The surface this nanobody covered was a helical face of a heat shock cognate protein from Echinococcus granulosus. It mixed hydrophobic side chains with charged and polar ones, and all three of the binder's CDR loops reached it.

Target sequence: MRNSIAIANDKGRLTEEEIEQIVNAAEKFKQADKKQKSRIEARIVLENCIFSIRRKMKEGEMKQKASEEATKDILTMCETTWKWINTDEDATKEDYDLKRTNLETLVSFLVATQNPHS

Starting binder: QVQLVESGGGLVQAGGSLRLSCAASGSIFSILRAGWYRQAPGKQRELVATIGLAGSTNYADSVKGRFTISRDNAKNTVYLQMNSLKPEDTAVYYCRHLIINRGTVGDYWGQGTQVTVSS

Predicted structure:
Amino acid sequence: MRNSIAIANDKGRLTEEEIEQIVNAAEKFKQADKKQKSRIEARIVLENCIFSIRRKMKEGEMKQKASEEATKDILTMCETTWKWINTDEDATKEDYDLKRTNLETLVSFLVATQNPHS
Amino acid sequence: QVQLVESGGGLVQAGGSLRLSCAASGSIFSILRAGWYRQAPGKQRELVATIGLAGSTNYADSVKGRFTISRDNAKNTVYLQMNSLKPEDTAVYYCRHLIINRGTVGDYWGQGTQVTVSS
Repeated sequence: MRNSIAIANDKGRLTEEEIEQIVNAAEKFKQADKKQKSRIEARIVLENCIFSIRRKMKEGEMKQKASEEATKDILTMCETTWKWINTDEDATKEDYDLKRTNLETLVSFLVATQNPHS
Repeated sequence: QVQLVESGGGLVQAGGSLRLSCAASGSIFSILRAGWYRQAPGKQRELVATIGLAGSTNYADSVKGRFTISRDNAKNTVYLQMNSLKPEDTAVYYCRHLIINRGTVGDYWGQGTQVTVSS
């Protein structure tokens, strides 16, 4: 920001083509930065989802709502998902969102049913 | 698309052993519950064994102590170790799994594998 703005303001001698190239490059960096921010935010959302689930499964209130088998299954999947977050270096926002959706669906299903045949 | 493929069936003498495998193909998030069922000619399909995601098992009384269900999550494969086989165990064995993928829980069946126990 600082150096690019100073160069453009101080030098008035840049060609129109050079100015357009600088603007295009800045826009590309801005889009890449926005994408990385969204990725990081999606990761944090998934991590917080895992922490929330772990907390709810261990407190007495949620213990009464979920069977012991459901609780063990949910916590196992939380651990597996946590390991995936910390080992997959190429995950995208979409990857994090899909993991969160699958984990939430798993929790809802196991808490609601524990149905061995459906 | 998810498919379940059984293998390991065959003909065995009474008292023998077989190991059935059920491999889940395709991209999945998790097998929530895995199970084996069997159907003898002229009889209703019956539950043999189930295993949960964290490893909790349940067995039909007729197979307790003889059969063992297990799972390998890295390979998305579920096994049924069948020991001390009896002629009464003769049946087509099917795997059935509840699988989560893409935000949806699906109920999947394999095509079945024949187990024949001769006296």

Every structure and effect described here was computed, and none was measured. Numbering runs sequentially along each chain and follows no antibody scheme. Each step mutated the parent sequence, meaning the best design up to that point.

At the outset, the binder's CDR1 lay against the target's Met77, Leu106 and nearby residues, CDR2 sat over Asp73, and CDR3 ran along Asn102, Thr105 and Phe109.

## Step 1: G52R

Under G52R, predicted affinity for the target went up. The binder's Gly52, in CDR2, had only grazed the target's Asp73. Arginine reached across to lie against Glu69 and Asp73, forming a salt bridge with the latter. A long, positive side chain probably suited this acidic patch, and the mutation was kept.

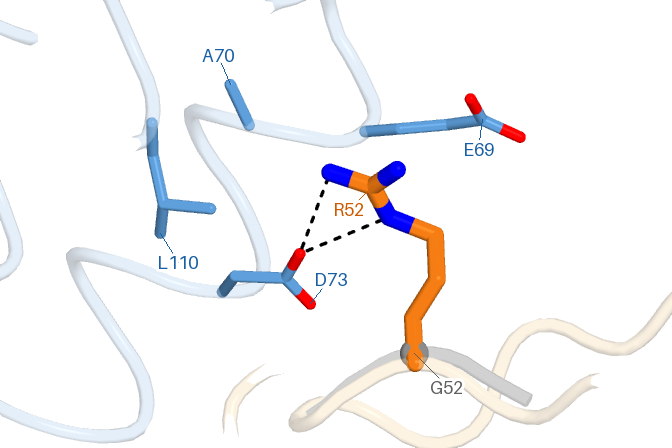
G52R near the target's Glu69 and Asp73, with the old side chain in gray, the new one in orange and target residues in blue. Only one of the repeated predictions is pictured each time, with dashes for its possible hydrogen bonds; the text counts only contacts that most of the models share.

## Step 2: V105P

V105P seemed to hurt binding in the prediction. In CDR3, proline rested on the target's Phe109 just as valine had, and the binder's Phe29 gained a contact with the target's Leu106. These contacts did not explain the decline. The parent sequence kept Val105.

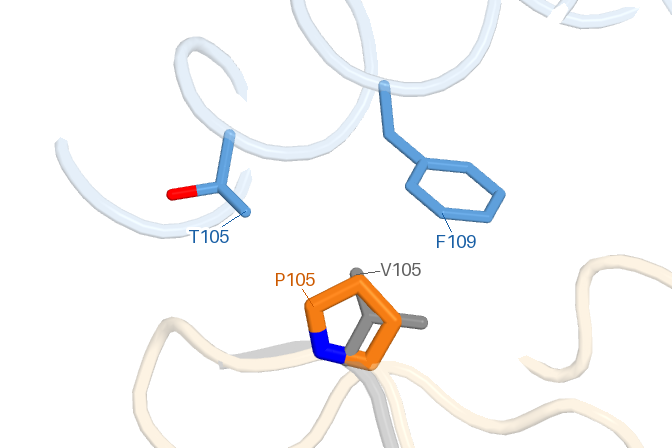
V105P beside the target's Thr105 and Phe109.

## Step 3: S30I

Predicted affinity after S30I was improved. Ser30, in CDR1, had scarcely reached the target's Met77, whereas isoleucine nestled against Met77, Asn102 and Leu106. The loop also rearranged: the binder's Phe29 left the target's Met77, Lys99 and Asn102, while its Ile28 settled onto Asp95, Leu98 and Lys99. A branched hydrocarbon probably filled this largely nonpolar site better than a small hydroxyl could. Ile30 was carried forward.

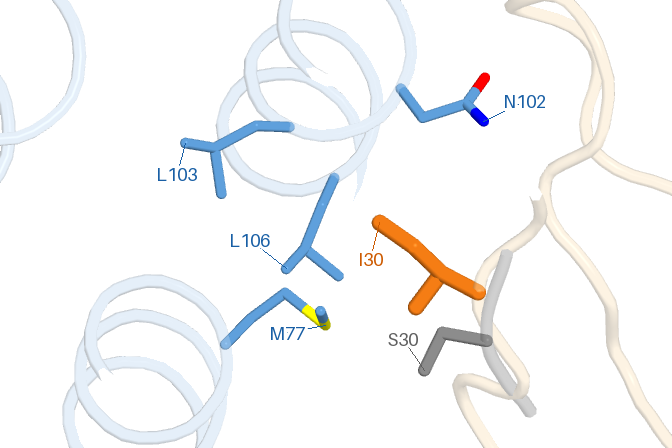
S30I among the target's Met77, Asn102, Leu103 and Leu106.

## Step 4: I30N

When I30N was put into the binder, modelled affinity fell. Asparagine retained the target's Met77 but lost Asn102 and Leu106. CDR1 slipped back, with Phe29 regaining its old partners and Ile28 losing its new ones. Asparagine is close to isoleucine in size but polar, suggesting that bulk alone was not enough here. Ile30 stayed.

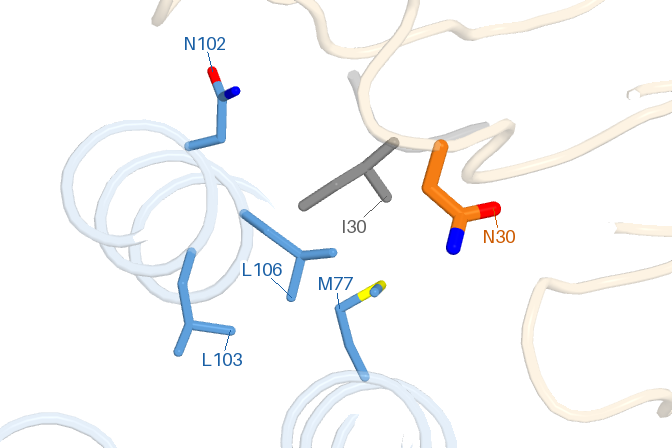
I30N with the target's Met77, Asn102, Leu103 and Leu106.

## Step 5: L32R + A54P + L98I

In simulations of the complex, the L32R + A54P + L98I variant bound far less favorably than the parent sequence. No reliable binding arrangement emerged, so only the old contacts could be read. The binder's Leu32 had covered the target's Leu106, Phe109 and Leu110, its Ala54 had made a backbone hydrogen bond to Asp73, and its Leu98 had touched Phe109.

Arginine may have put a charge into a hydrophobic patch, and proline lacks a backbone NH to donate a hydrogen bond. No single mutation could be blamed, and all were discarded.

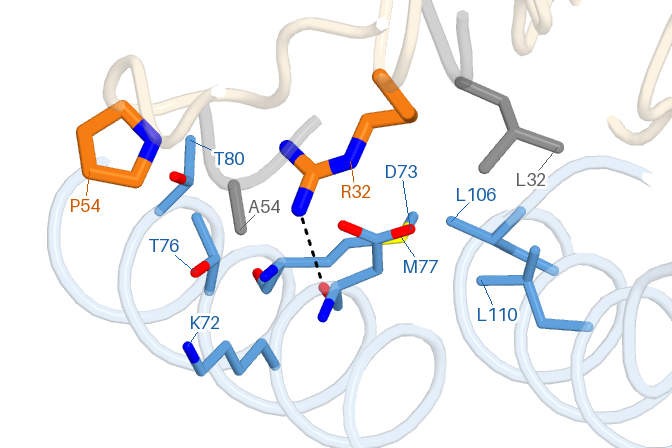
L32R and A54P, with target residues including Lys72, Asp73, Leu106 and Leu110.

## Step 6: I30S + R102L + V105P

Under I30S + R102L + V105P, computed affinity went down. Ser30 only brushed the target's Met77 and Leu106, and CDR1 again traded the Ile28 contacts for those of Phe29. In CDR3, Leu102 still touched the target's Leu98 but lacked the backbone hydrogen bond that Arg102 had made to Asn102. Pro105 remained on Phe109. Step 3 made the loss of Ile30 a likely contributor, though the other mutations may have added to it. None was kept.

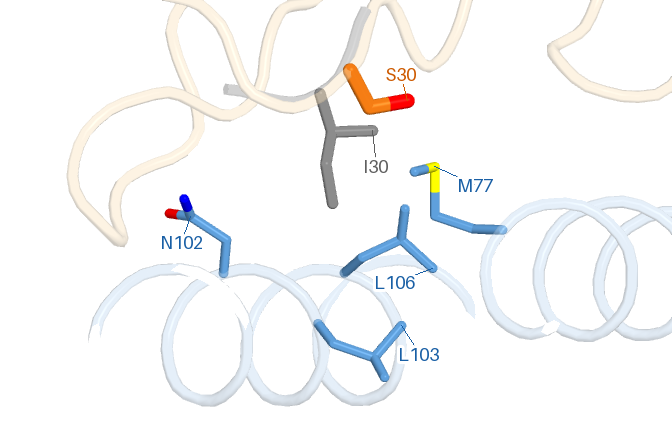
I30S facing the target's Met77, Asn102, Leu103 and Leu106.

## Step 7: L53F

L53F appeared to weaken modelled binding. Leu53, in CDR2, had fitted among the target's Asp73, Thr76, Met77 and Leu106. Phenylalanine held only Thr76 and Met77, and the binder's Ile30 also lost touch with Leu106. The rigid ring was probably a poor shape for this space, even though it was hydrophobic. Leucine was retained.

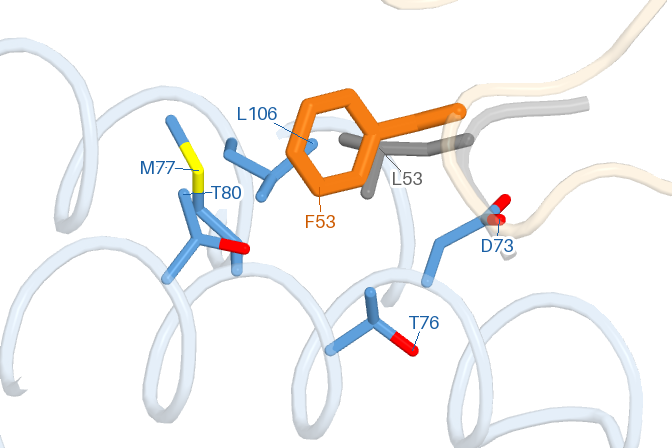
L53F near the target's Asp73, Thr76, Met77 and Leu106.

## Step 8: R102G

Predicted affinity after R102G was essentially unchanged. Glycine gave up arginine's contact with the target's Leu98 but preserved the backbone hydrogen bond to Asn102. The binder's Gly103 lost its hydrogen bonds to Asn102 and Thr105, and its Leu53 left Leu106. The contacts did not reveal why these losses cost so little, but the arginine side chain looked dispensable. With no gain, the parent sequence stood.

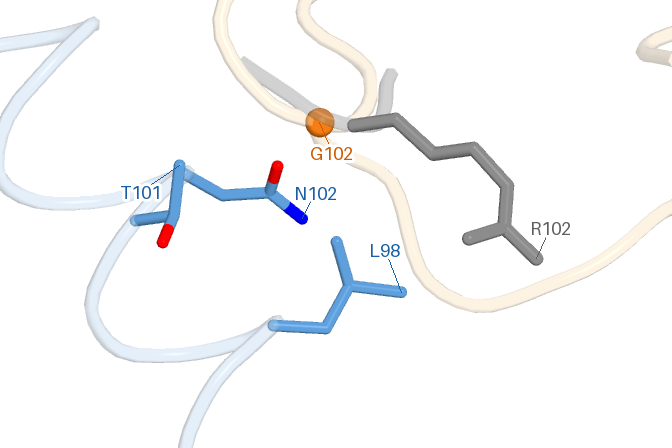
R102G alongside the target's Leu98, Thr101 and Asn102.

## Step 9: L32V + N101A + V105P

When L32V + N101A + V105P went into the binder, predicted affinity rose. In CDR1, the shorter Val32 kept the target's Leu106 and released Phe109 and Leu110. In CDR3, Ala101 was as marginal to the target's Asn102 as asparagine had been, while Pro105 now lay against Thr105 as well as Phe109.

V105P alone had been unfavorable in an earlier parent sequence, so its effect may have depended on its neighbors. Perhaps trimming residue 32 let CDR3 settle differently, but no variant separated the contributions. All three mutations were carried forward.

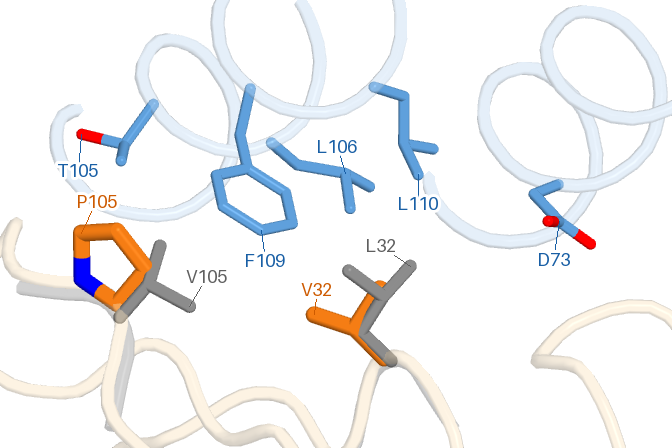
L32V and V105P, with target residues including Thr105, Leu106, Phe109 and Leu110.

## Step 10: L53Y

In the modelled complex, the L53Y variant bound less favorably than the parent sequence. Tyrosine stayed on the target's Asp73, Thr76 and Met77 and added a hydrogen bond to Thr80. However, both it and the binder's Ile30 were now out of contact with Leu106, as with phenylalanine. The new bond apparently could not offset the poorer fit of an aromatic ring, and Leu53 remained.

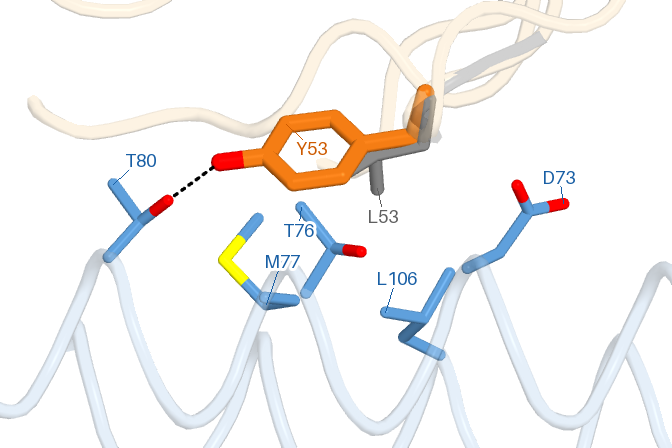
L53Y among the target's Asp73, Thr76, Met77, Thr80 and Leu106.

## Step 11: A54Q

Under A54Q, predicted affinity held about steady. Glutamine preserved alanine's contacts with the target's Lys72 and Asp73, including the backbone hydrogen bond to Asp73. It added a hydrogen bond to Glu69, and the backbone of the binder's Leu53 gained one to Asp73. Exposed polar groups already bond well with water, which may explain the lack of benefit. The mutation was not adopted.

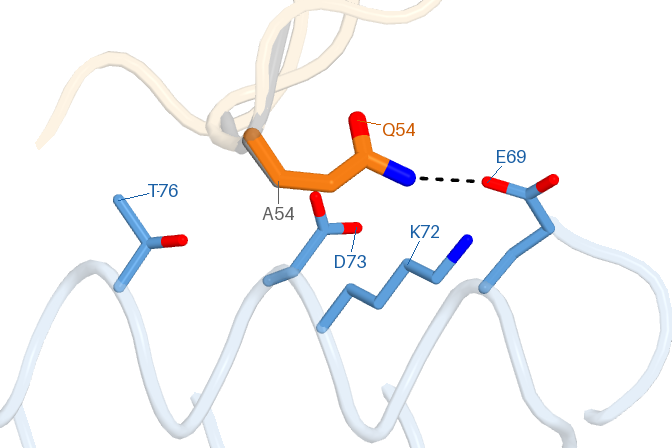
A54Q beside the target's Glu69, Lys72 and Asp73.

## Step 12: R52G + A54L + I100L

R52G + A54L + I100L seemed to hurt predicted binding severely. The model could not place the binder with confidence. In the parent sequence, Arg52 had formed salt bridges with the target's Glu69 and Asp73, Ala54 had sat on Lys72 and Asp73, and Ile100 in CDR3 had rested on Asn102, Thr105 and Leu106.

Removing the arginine probably mattered, but the starting design had docked with Gly52, so the two leucines may also have fitted badly. The set was dropped.

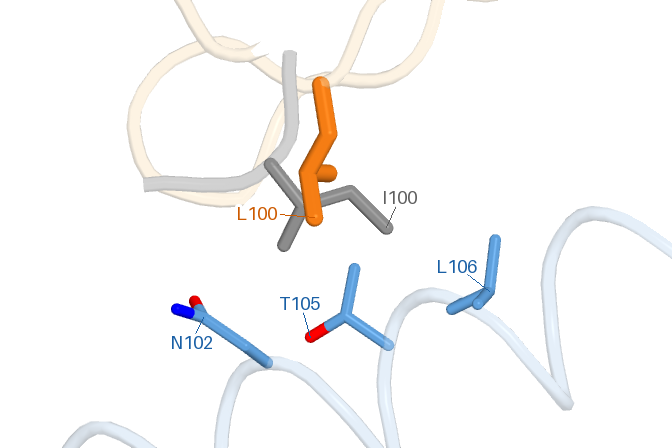
I100L with the target's Asn102, Thr105 and Leu106.

## Step 13: G103T

Computed affinity after G103T was sharply reduced. The backbone of Gly103, in CDR3, had hydrogen bonded to the target's Asn102 and Thr105. Threonine kept the first bond, lost the second and pressed against Thr101. In CDR1, Ile28 came off the target's Asp95, Leu98 and Lys99 as Phe29 moved back in.

Step 8 had lost both glycine bonds at little cost, so crowding or backbone strain from the added side chain seemed the likelier cause. Glycine stayed.

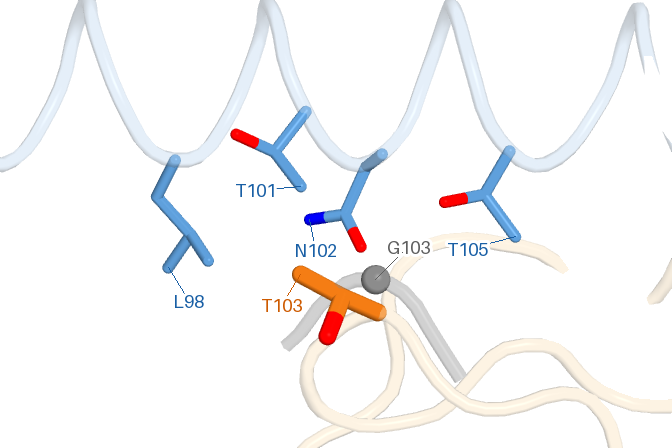
G103T near the target's Thr101, Asn102 and Thr105.

## Step 14: I28V + A54T + L98R

With I28V + A54T + L98R in the binder, modelled affinity fell. The shorter Val28 held the target's Leu98 and Lys99 and the backbone bond to Asn102, but no longer reached Asp95. Thr54 lost the backbone bond to Asp73, and the neighboring Arg52 and Leu53 loosened against Asp73 and Thr76, respectively. The binder's Arg98 still touched Phe109, though it brought a charge beside that nonpolar ring. Several small losses may have added up, and none of the mutations was kept.

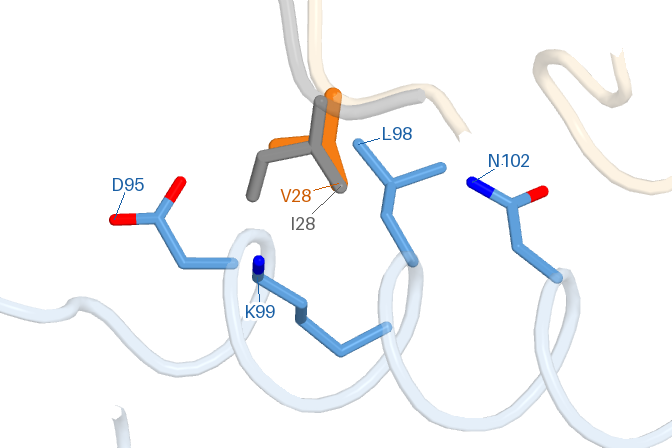
I28V against the target's Asp95, Leu98, Lys99 and Asn102.

## Step 15: G103D

In simulations, the G103D variant bound much less favorably than the parent sequence. Like threonine, aspartate leaned on the target's Thr101, kept the backbone bond to Asn102 and lost the one to Thr105. The binder's Ile28 again gave way to Phe29. Similar results from a neutral and an acidic residue pointed to a problem of space or backbone shape more than charge. Gly103 was retained.

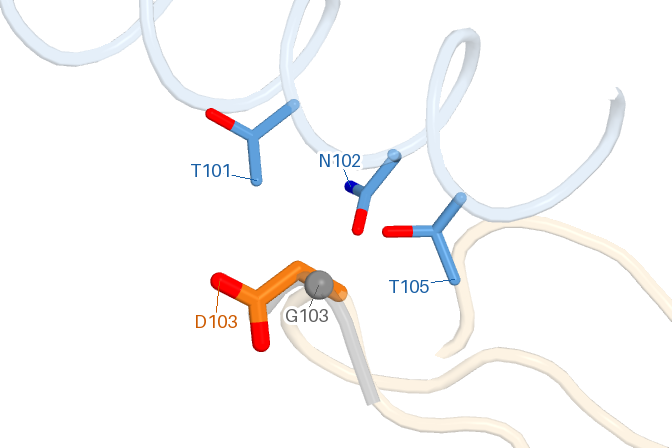
G103D beside the target's Thr101, Asn102 and Thr105.

## Step 16: I30M + G103Q + P105I

Under I30M + G103Q + P105I, predicted affinity went down steeply. Of isoleucine's partners on the target, Met30 kept only Met77. Gln103 touched the target's Leu98 and Thr101 but lost the bond to Thr105, and Ile105 contacted only Phe109. Once more, Phe29 replaced Ile28 at the interface. Losing Gly103 could have been enough, given the earlier substitutions there, so methionine and isoleucine could not be judged separately. The parent sequence was unchanged.

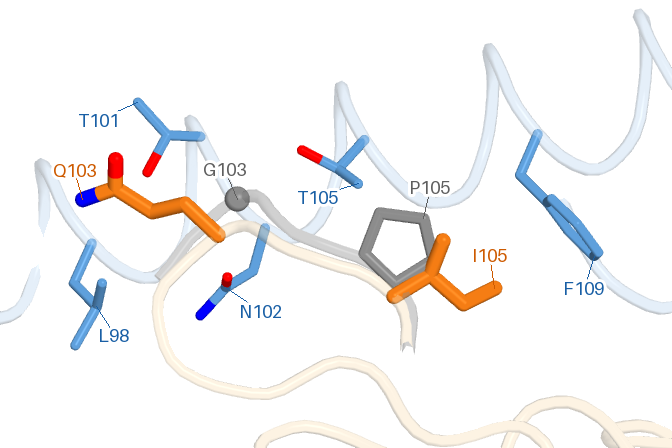
G103Q and P105I along the target's Leu98, Thr101, Asn102, Thr105 and Phe109.

## Step 17: F29I

F29I seemed not to matter for predicted binding. In this parent sequence, Phe29 only skimmed the target's Asn102, and isoleucine did the same. With Ile28 and Ile30 making the nearby CDR1 contacts, this side chain probably had little to contribute. Phe29 was left in place.

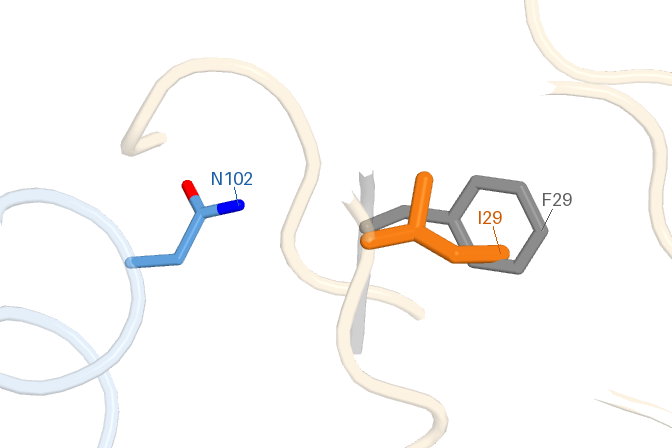
F29I near the target's Asn102.

## The resulting design

The best design overall came from step 9 and carried S30I + L32V + G52R + N101A + V105P. It was predicted to bind far more favorably than the starting nanobody, with a confidently modelled interface.

Final binder: QVQLVESGGGLVQAGGSLRLSCAASGSIFIIVRAGWYRQAPGKQRELVATIRLAGSTNYADSVKGRFTISRDNAKNTVYLQMNSLKPEDTAVYYCRHLIIARGTPGDYWGQGTQVTVSS

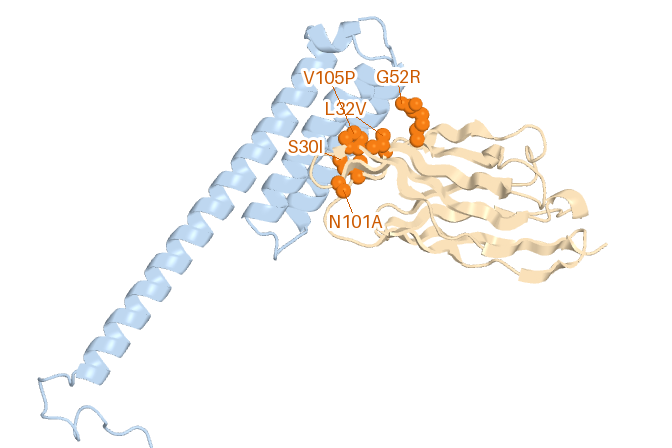
The whole final complex, with the target in pale blue, the binder in pale orange and side chains that differ from the start as orange spheres.

## What this target wanted

The predictions favored aliphatic side chains around the target's Met77 and Leu106. The binder's Ile30 and Leu53 had the clearest support, with Val32 and Ile100 completing that cluster and Ile28 extending the contact toward the target's Asp95, Leu98 and Lys99. On the acidic side, they favored Arg52 against Glu69 and Asp73, next to a residue 54, alanine or glutamine, that kept its backbone bond to Asp73.

In CDR3, the predictions favored glycine at 103, close to the target's Asn102 and Thr105. The binder's Leu98 and Pro105 covered Phe109, although proline was part of a gain only alongside Val32 and Ala101. Binder positions 29 and 102 tolerated isoleucine and glycine, respectively.

The changes to avoid, by these predictions, were small polar residues at binder position 30, aromatic rings at 53 and an added side chain at 103. Extra hydrogen bonds at the edge of the site brought no predicted gain.